The target is the ribosomal protein S18 acetylase RimI from Arachidicoccus: MTTIRTATLKDLDAIHQIETESFPQAEAASYERLLARLQVFADHFWVMEMDDTIKDEPVIAGFINGMVTGLDKIEDQMFENASLHDNKGEWQSVFGLAVSPAFRNRGIAAQLIYHLIADSTATAKTSITLTCKEHLVKYYQKFGFRDAGISQSNHGGAVWHDMQLRL

The starting design is an 82-residue minibinder: MSELERIAERLGDDAAEAMLVLELYARQGNPSVRESFRKGMREFIEDLERELEQAKRDGIPPEAARELEEGIEELKEALARL

Predicted complex (target, then binder):
């Protein structure tokens, strides 16, 4: 059985492990940054929970998160400062989408993205914004995101594309 | 695994995930994003077709090509029904 739900502080260790396994050290959010996000915008932090029949307890297979903002593009300070979250903003961002290696190739990333899109529509956001590396532009395009070009963000020292989905 | 086998596998994985996305959208509906989604998915399918044509010129097995062609046609039909 699989369930997408908002994260709680009990999920933090699992989220951090997946974050570390999924992103280069220069790009991955620290434990402290993930804690801050959960304290400030857990209602915009979603996890895929799955039953693990071997351990007889649920496990976290993946997550997607991002703050709400009044800005139409992600800026580097948003990754580091969860208090920039603005509940009244019209834009949903995505800071990270990650699936544990043990659960890849089961459509979990697609389900998490679609869940965030559905939530953003239901909560009257006007748009979603994210950044991604060039090789992922086509991945996000299949969900309706458009490539808005090279981002001003240089998070982790990388080159990013701004991707936007108008809701 | 050879380079050609790896390419064919990636194209198959891309088609399978695209079908999952189409099924999620069809099941749950999201009218506000419908046109953006159609455009993005159409462009993605067109890219898959171009990549398949190149892979065929590069010599992938005919059975793999046929399976990929069938998968792409299923994507087009599913998109048309949205």
């Amino acid at each position: 059985m699989t369930t997408i739900r908002t994260a709680t502080l009990k999920d933090l260790d699992a989220i951090h492990q997946i974050e570390t396994e999924s992103f280069p050290q220069a790009e991955a959010a620290s434990y402290e940054r993930l804690l801050a996000r959960l304290q400030v915008f857990a209602d915009h932090f979603w996890v895929m929970e799955m039953d693990d029949t071997i351990k007889d307890e649920p496990v976290i297979a993946g997550f997607i998160n991002g703050m709400v903002t009044g800005l139409d593009k992600i800026e580097d300070q948003m990754f580091e400062n969860a208090s920039l979250h603005d509940n009244k903003g019209e834009w949903q961002s995505v800071f990270g989408l990650a699936v544990s290696p043990a659960f890849r190739n089961r459509g979990i990333a697609a389900q998490l993205i679609y869940h965030l899109i559905a939530d953003s529509t239901a909560t009257a956001k006007t748009s979603i914004t994210l950044t991604c590396k060039e090789h992922l532009v086509k991945y996000y395009q299949k969900f309706g995101f458009r490539d808005a070009g090279i981002s001003q963000s240089n998070h982790g020292g990388a080159v990013w594309h701004d991707m936007q989905l108008r809701l | 695994m050879s380079e050609l086998e790896r390419i064919a596998e990636r194209l198959g994985d891309d088609a399978a995930e695209a079908m999952l996305v189409l099924e999620l959208y069809a099941r749950q509906g999201n009218p506000s994003v419908r046109e953006s989604f159609r455009k993005g998915m159409r462009e993605f399918i067109e890219d898959l077709e171009r990549e398949l044509e190149q892979a065929k010129r590069d010599g992938i097995p005919p059975e793999a090509a046929r399976e990929l062609e069938e998968g792409i046609e299923e994507l087009k039909e599913a998109l048309a029904r949205l």

The site spans two target helices, one carrying Y114 and T121, the other K138, K142 and F143. G107 lies in a nearby loop, and L165 and L167 sit at the end of the chain. The binder meets this surface with its first two helices and the loop between them. All structures and binding effects here are computed, and none has been measured. Each round is compared with the baseline, the best design so far.

Round one is Y25L, which is predicted to diminish binding sharply. The binder's Y25, in helix 1, only grazes the target's Y114, yet with leucine the model cannot place the binder reliably. The aromatic ring or its hydroxyl may matter, though so light a contact hardly explains the loss.

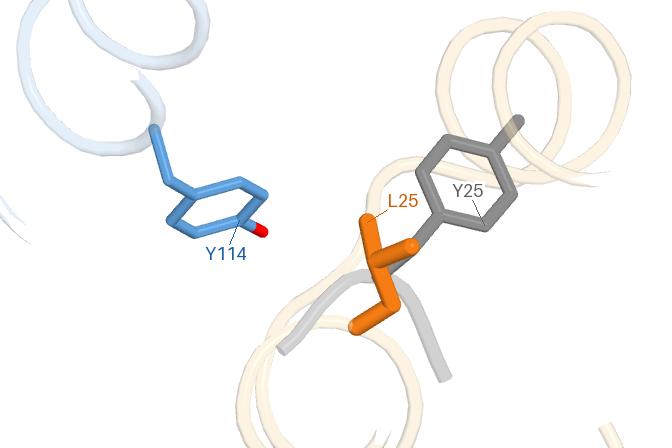
Y25L beside the target's Y114, with the old side chain in gray, the new one in orange and target residues in blue. Throughout, dashed lines are the polar contacts of just the one model drawn; the description keeps to bonds found in a majority of the models.

Next comes E17K, and it falls far behind in the prediction. E17, also in helix 1, rests against the target's K142, while the variant has no dependable docking position. Putting a positive charge beside that lysine plausibly turns attraction into repulsion.

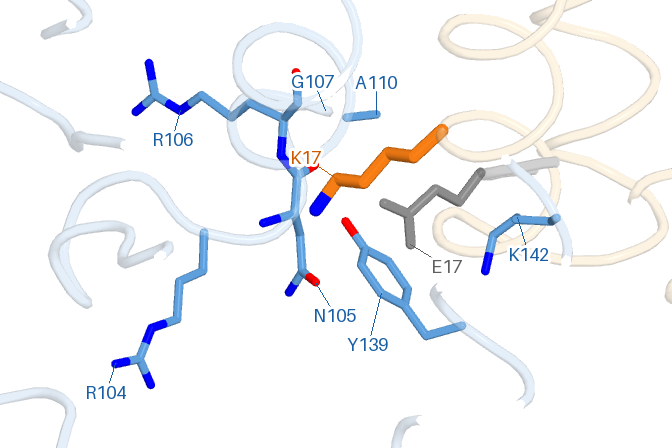
E17K laid onto the earlier design's pose, near the target's G107, Y139 and K142.

With L24Q, the design is less likely to bind, by the model. L24 in helix 1 lies against the target's Y114, and glutamine leaves the pose uncertain. A polar amide is probably a poorer partner for that ring than a hydrophobic leucine.

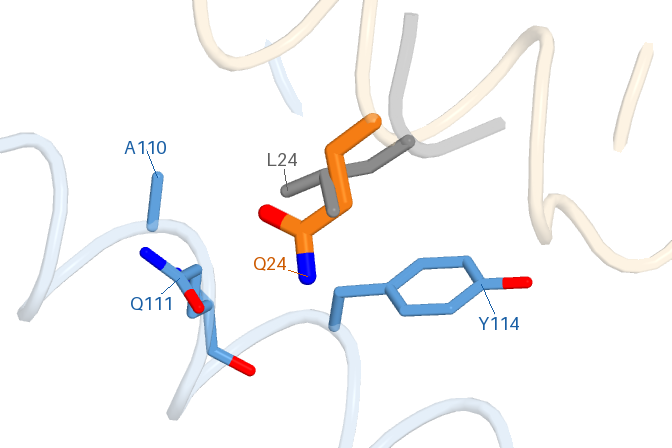
L24Q with the target's A110, Q111 and Y114.

F44L is predicted to weaken binding greatly. From helix 2, F44 contacts the target's K138 and K142, and no convincing complex emerges with leucine. Lysines have long hydrocarbon stems and charged tips, both of which can sit well against an aromatic face, so being hydrophobic may not be enough here.

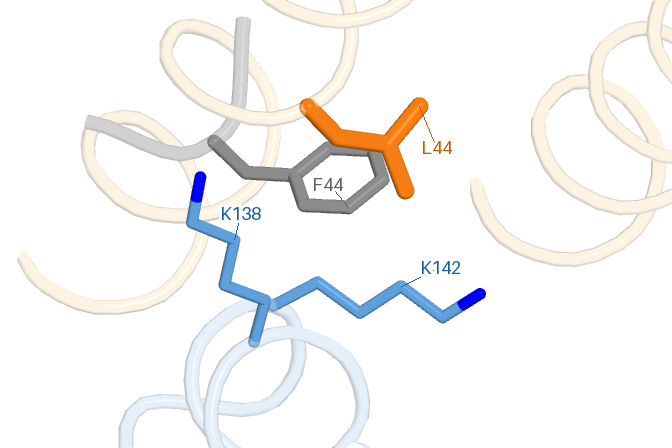
F44L with the target's K138 and K142.

Round five tries V21P, which comes out far behind in the prediction. V21 nestles against the target's F143, and the proline variant finds no settled placement. Proline lacks the backbone NH a helix needs, so it may distort helix 1 right at the interface.

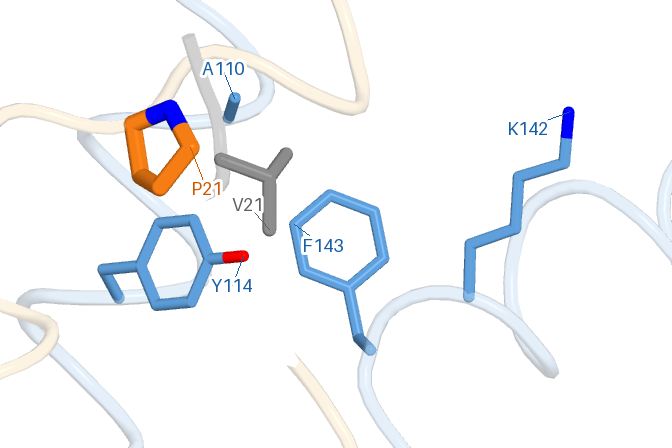
V21P among the target's A110, Y114, K142 and F143.

E74R is predicted to boost binding and becomes the baseline. Position 74 is in helix 3, where neither glutamate nor arginine keeps contact with the target. The contacts do not explain the gain, although making this acidic binder less negative could act indirectly.

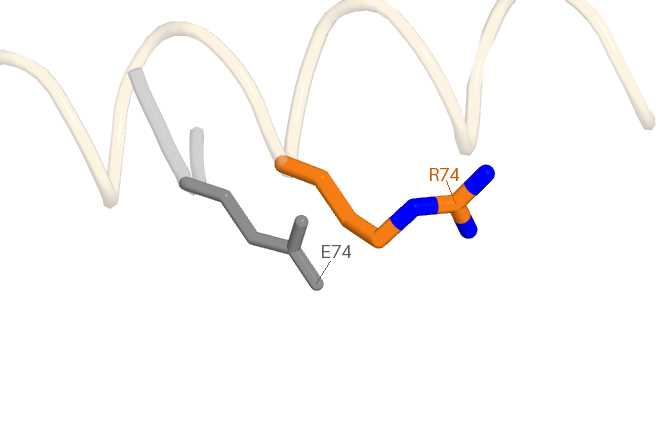
E74R, with no target residue close enough to be drawn.

E17L makes the design much less likely to bind, by the model. In the new baseline, E17 touches the target's Y139 and forms a salt bridge with K142. Leucine cannot make that bridge, and the pose becomes doubtful. Since neutral and positive replacements both lose, the negative charge itself seems valuable.

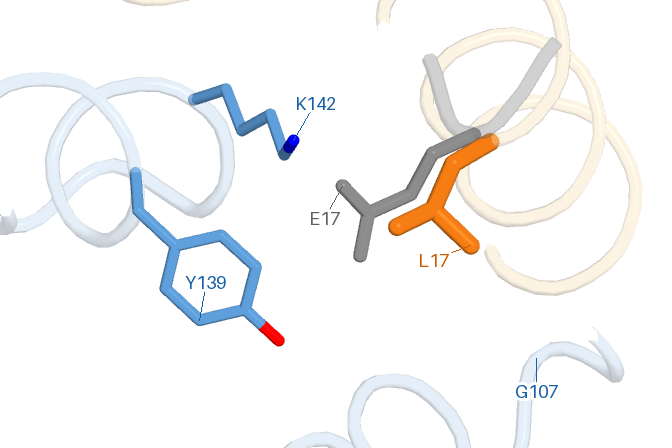
E17L laid onto the earlier design's pose, near the target's G107, Y139 and K142.

In round eight, M41Y brings a steep drop in predicted binding. M41 in helix 2 leans on the target's K142, whereas tyrosine yields no trustworthy arrangement. With the binder's E17, F37 and F44 also gathered around that lysine, a flexible methionine may fit where a broad, rigid ring cannot.

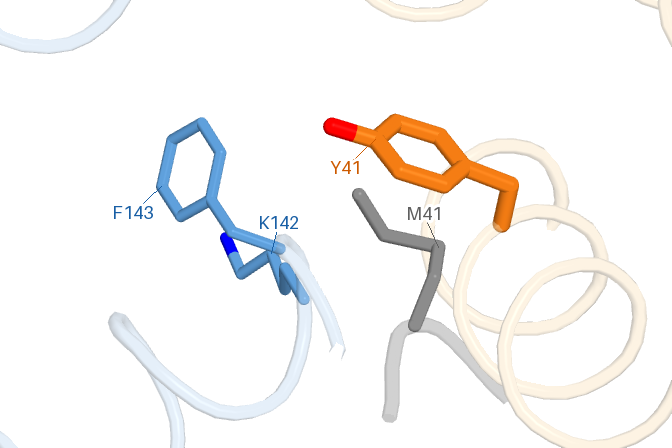
M41Y beside the target's K142 and F143.

L20E leaves predicted binding about the same, so the baseline stands. L20 in helix 1 sits against the target's G107. Glutamate gives up that contact, while the binder's E17 settles against K142. The leucine's contact appears dispensable, or its loss is offset.

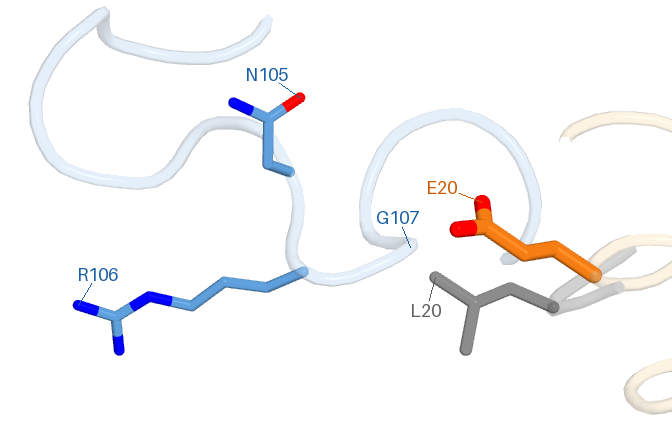
L20E near the target's N105, R106 and G107.

S36G comes out behind in the prediction. S36 in helix 2 brushes the target's G144 and L165, and glycine keeps only the faint contact with G144. Little is lost directly, so glycine's tendency to loosen a helix may contribute.

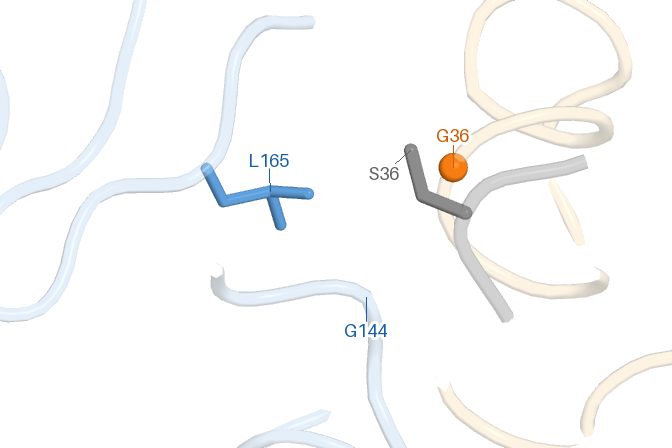
S36G with the target's G144 and L165.

With E23K, the design is more likely to bind, by the model, and the swap joins E74R in the baseline. Neither residue at this helix 1 position engages the target steadily. Elsewhere, the binder's Q28 gains a hydrogen bond to Y114 and V33 meets T121, while L24 loses touch with Q111. The benefit looks indirect, perhaps a small resettling of the interface.

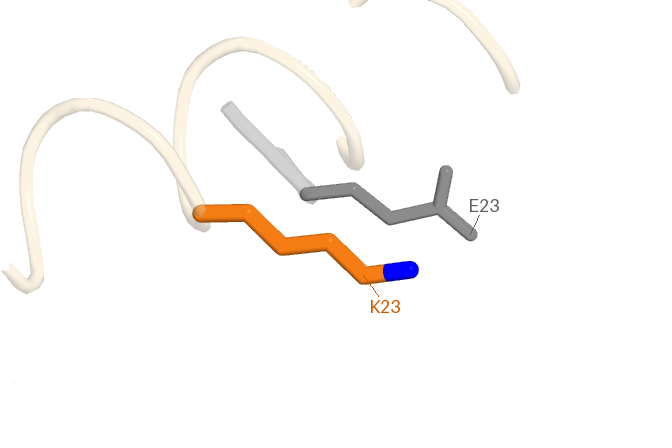
E23K, with no target residue near enough to be drawn.

Round twelve combines A18Y/S36E/D47Y and is predicted to diminish binding severely. In the baseline, A18 in helix 1 skims the target's K142, S36 hydrogen-bonds to the backbone of R166, and D47 in helix 2 lies against K138. The variant cannot be docked with any certainty. Crowding near K142, loss of the serine hydroxyl and removal of an acid beside K138 are all possible causes, and this round cannot separate them.

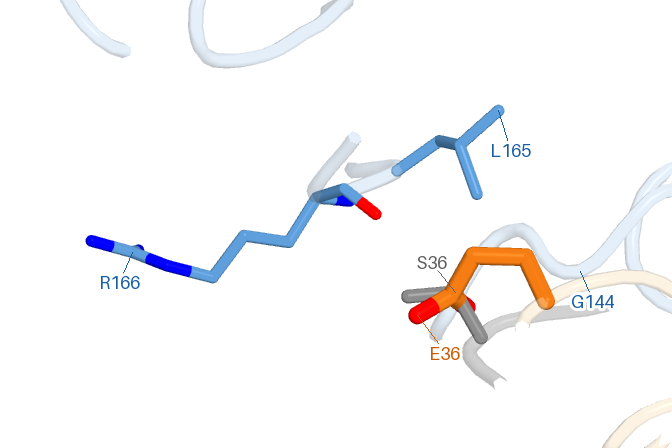
S36E near the target's G144, L165 and R166.

L4E/R27E/N30V comes out ahead in the prediction, and all three swaps are carried forward. In helix 1, position 4 stays clear of the target, and position 27 gives up a slight contact with Y114. In the loop, N30 rested on the target's T121, whereas V30 rests on A118, a natural partner for a small hydrophobic side chain.

The neighbors shift too. The binder's E17 presses against K142, L24 regains Q111, and the backbone of V21 hydrogen-bonds to Y114. Meanwhile, Y25 loses its packing and hydrogen bond with F143, and Q28 its bond to Y114. No single swap can take the credit.

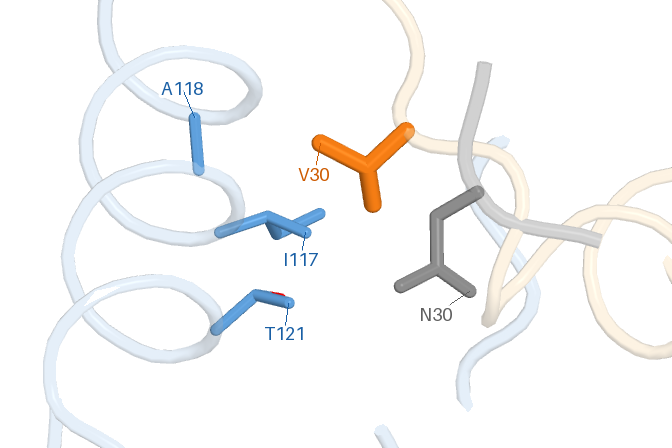
N30V near the target's I117, A118 and T121, with the old binder laid onto the new pose.

L20F makes no real difference to predicted binding and is not kept. Phenylalanine retains leucine's contact with the target's G107 and also reaches A110 and Q111. As with glutamate, changing what this position touches has little effect, which suggests a tolerant edge of the site.

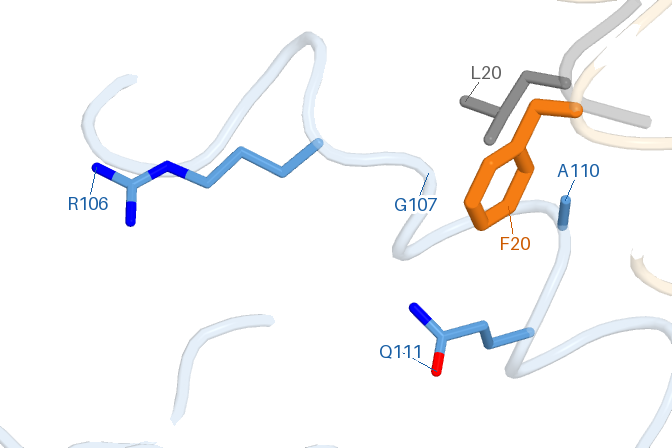
L20F with the target's R106, G107, A110 and Q111.

S32R is far less likely to bind, by the model. S32 in the loop hydrogen-bonds to the backbone of the target's L167, while the longer arginine instead reaches T121 and the backbone of K125. The binder's Q28 and V30 pick up Y114, and S36 bonds to R166. However, V21 loses its bond to Y114 and its contact with K142, and V33 leaves L165. The new contacts seem to come at the price of a better seating.

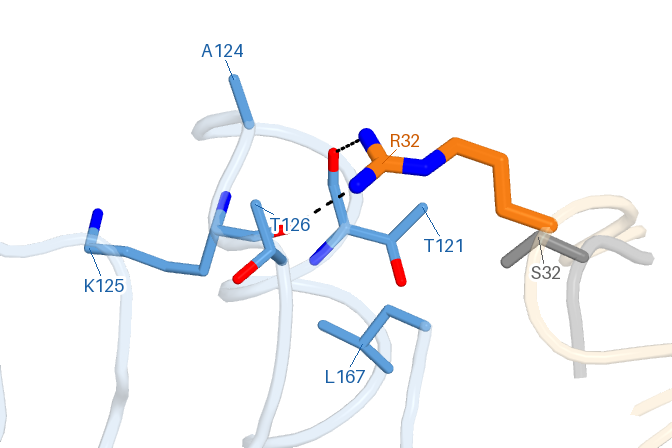
S32R among the target's T121, K125 and L167.

L20I/V21A/S36E lands far behind in the prediction. I20 still meets the target's G107. A21 keeps the backbone bond to Y114 and the contact with F143 but no longer reaches K142. E36 rests on G144, where serine only brushed G144, L165 and R166. The binder's D13 gains N105 and V30 gains T121, but E17 loses K142, salt bridge included, and F44 loses K138. A weaker hold on the lysines is a plausible cause, though it cannot be assigned to one swap.

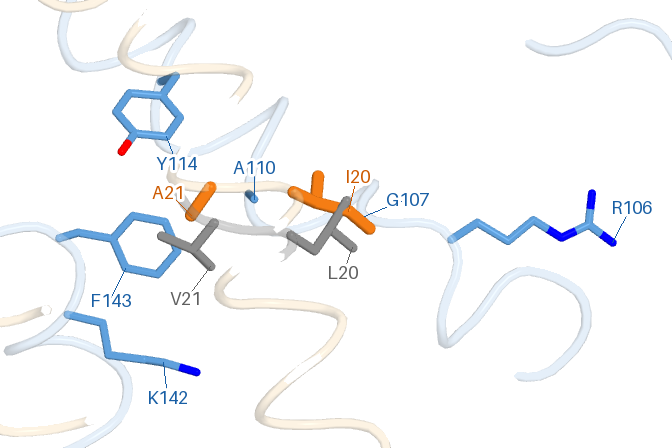
V21A and L20I near the target's G107, Y114, K142 and F143.

The best design overall carries L4E/E23K/R27E/N30V/E74R. It comes out far ahead of the start in the prediction, with a confidently modelled interface: MSEEERIAERLGDDAAEAMLVLKLYAEQGVPSVRESFRKGMREFIEDLERELEQAKRDGIPPEAARELEEGIERLKEALARL

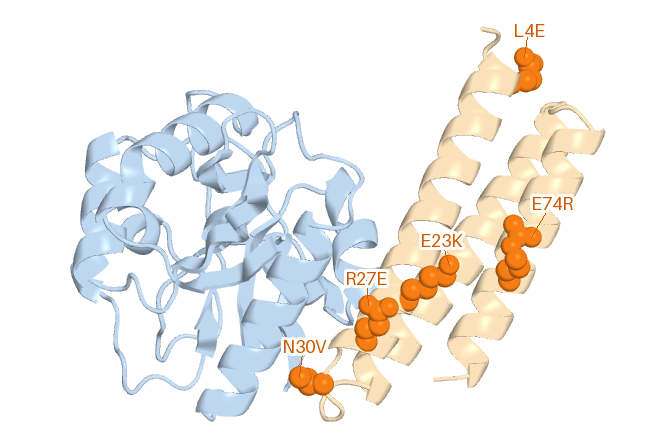
The whole final complex, with the target in pale blue, the binder in pale orange and side chains that differ from the start as orange spheres.

The predictions favor a binder that cradles the target's K142 and K138. That means an acid at binder position 17, a flexible methionine at 41 and an aromatic ring at 44. F37 against K142 and F143, and D47 in a salt bridge with K138, complete this patch, though neither was tested alone. Around the target's Y114 and F143, the model prefers a compact hydrophobic V21, a leucine at 24 and a tyrosine at 25. Toward the end of the target chain, it favors small serines at 32 and 36, with V33 against L165 and L167 and V30 on A118.

Position 20 tolerates quite different side chains, and trading acids for bases at 23 and 74, off the interface, helps in the model. The predictions argue against removing the acid at 17, introducing a polar residue at 24, adding a ring at 41 or a long arginine at 32, and placing proline or glycine in the contacting helices.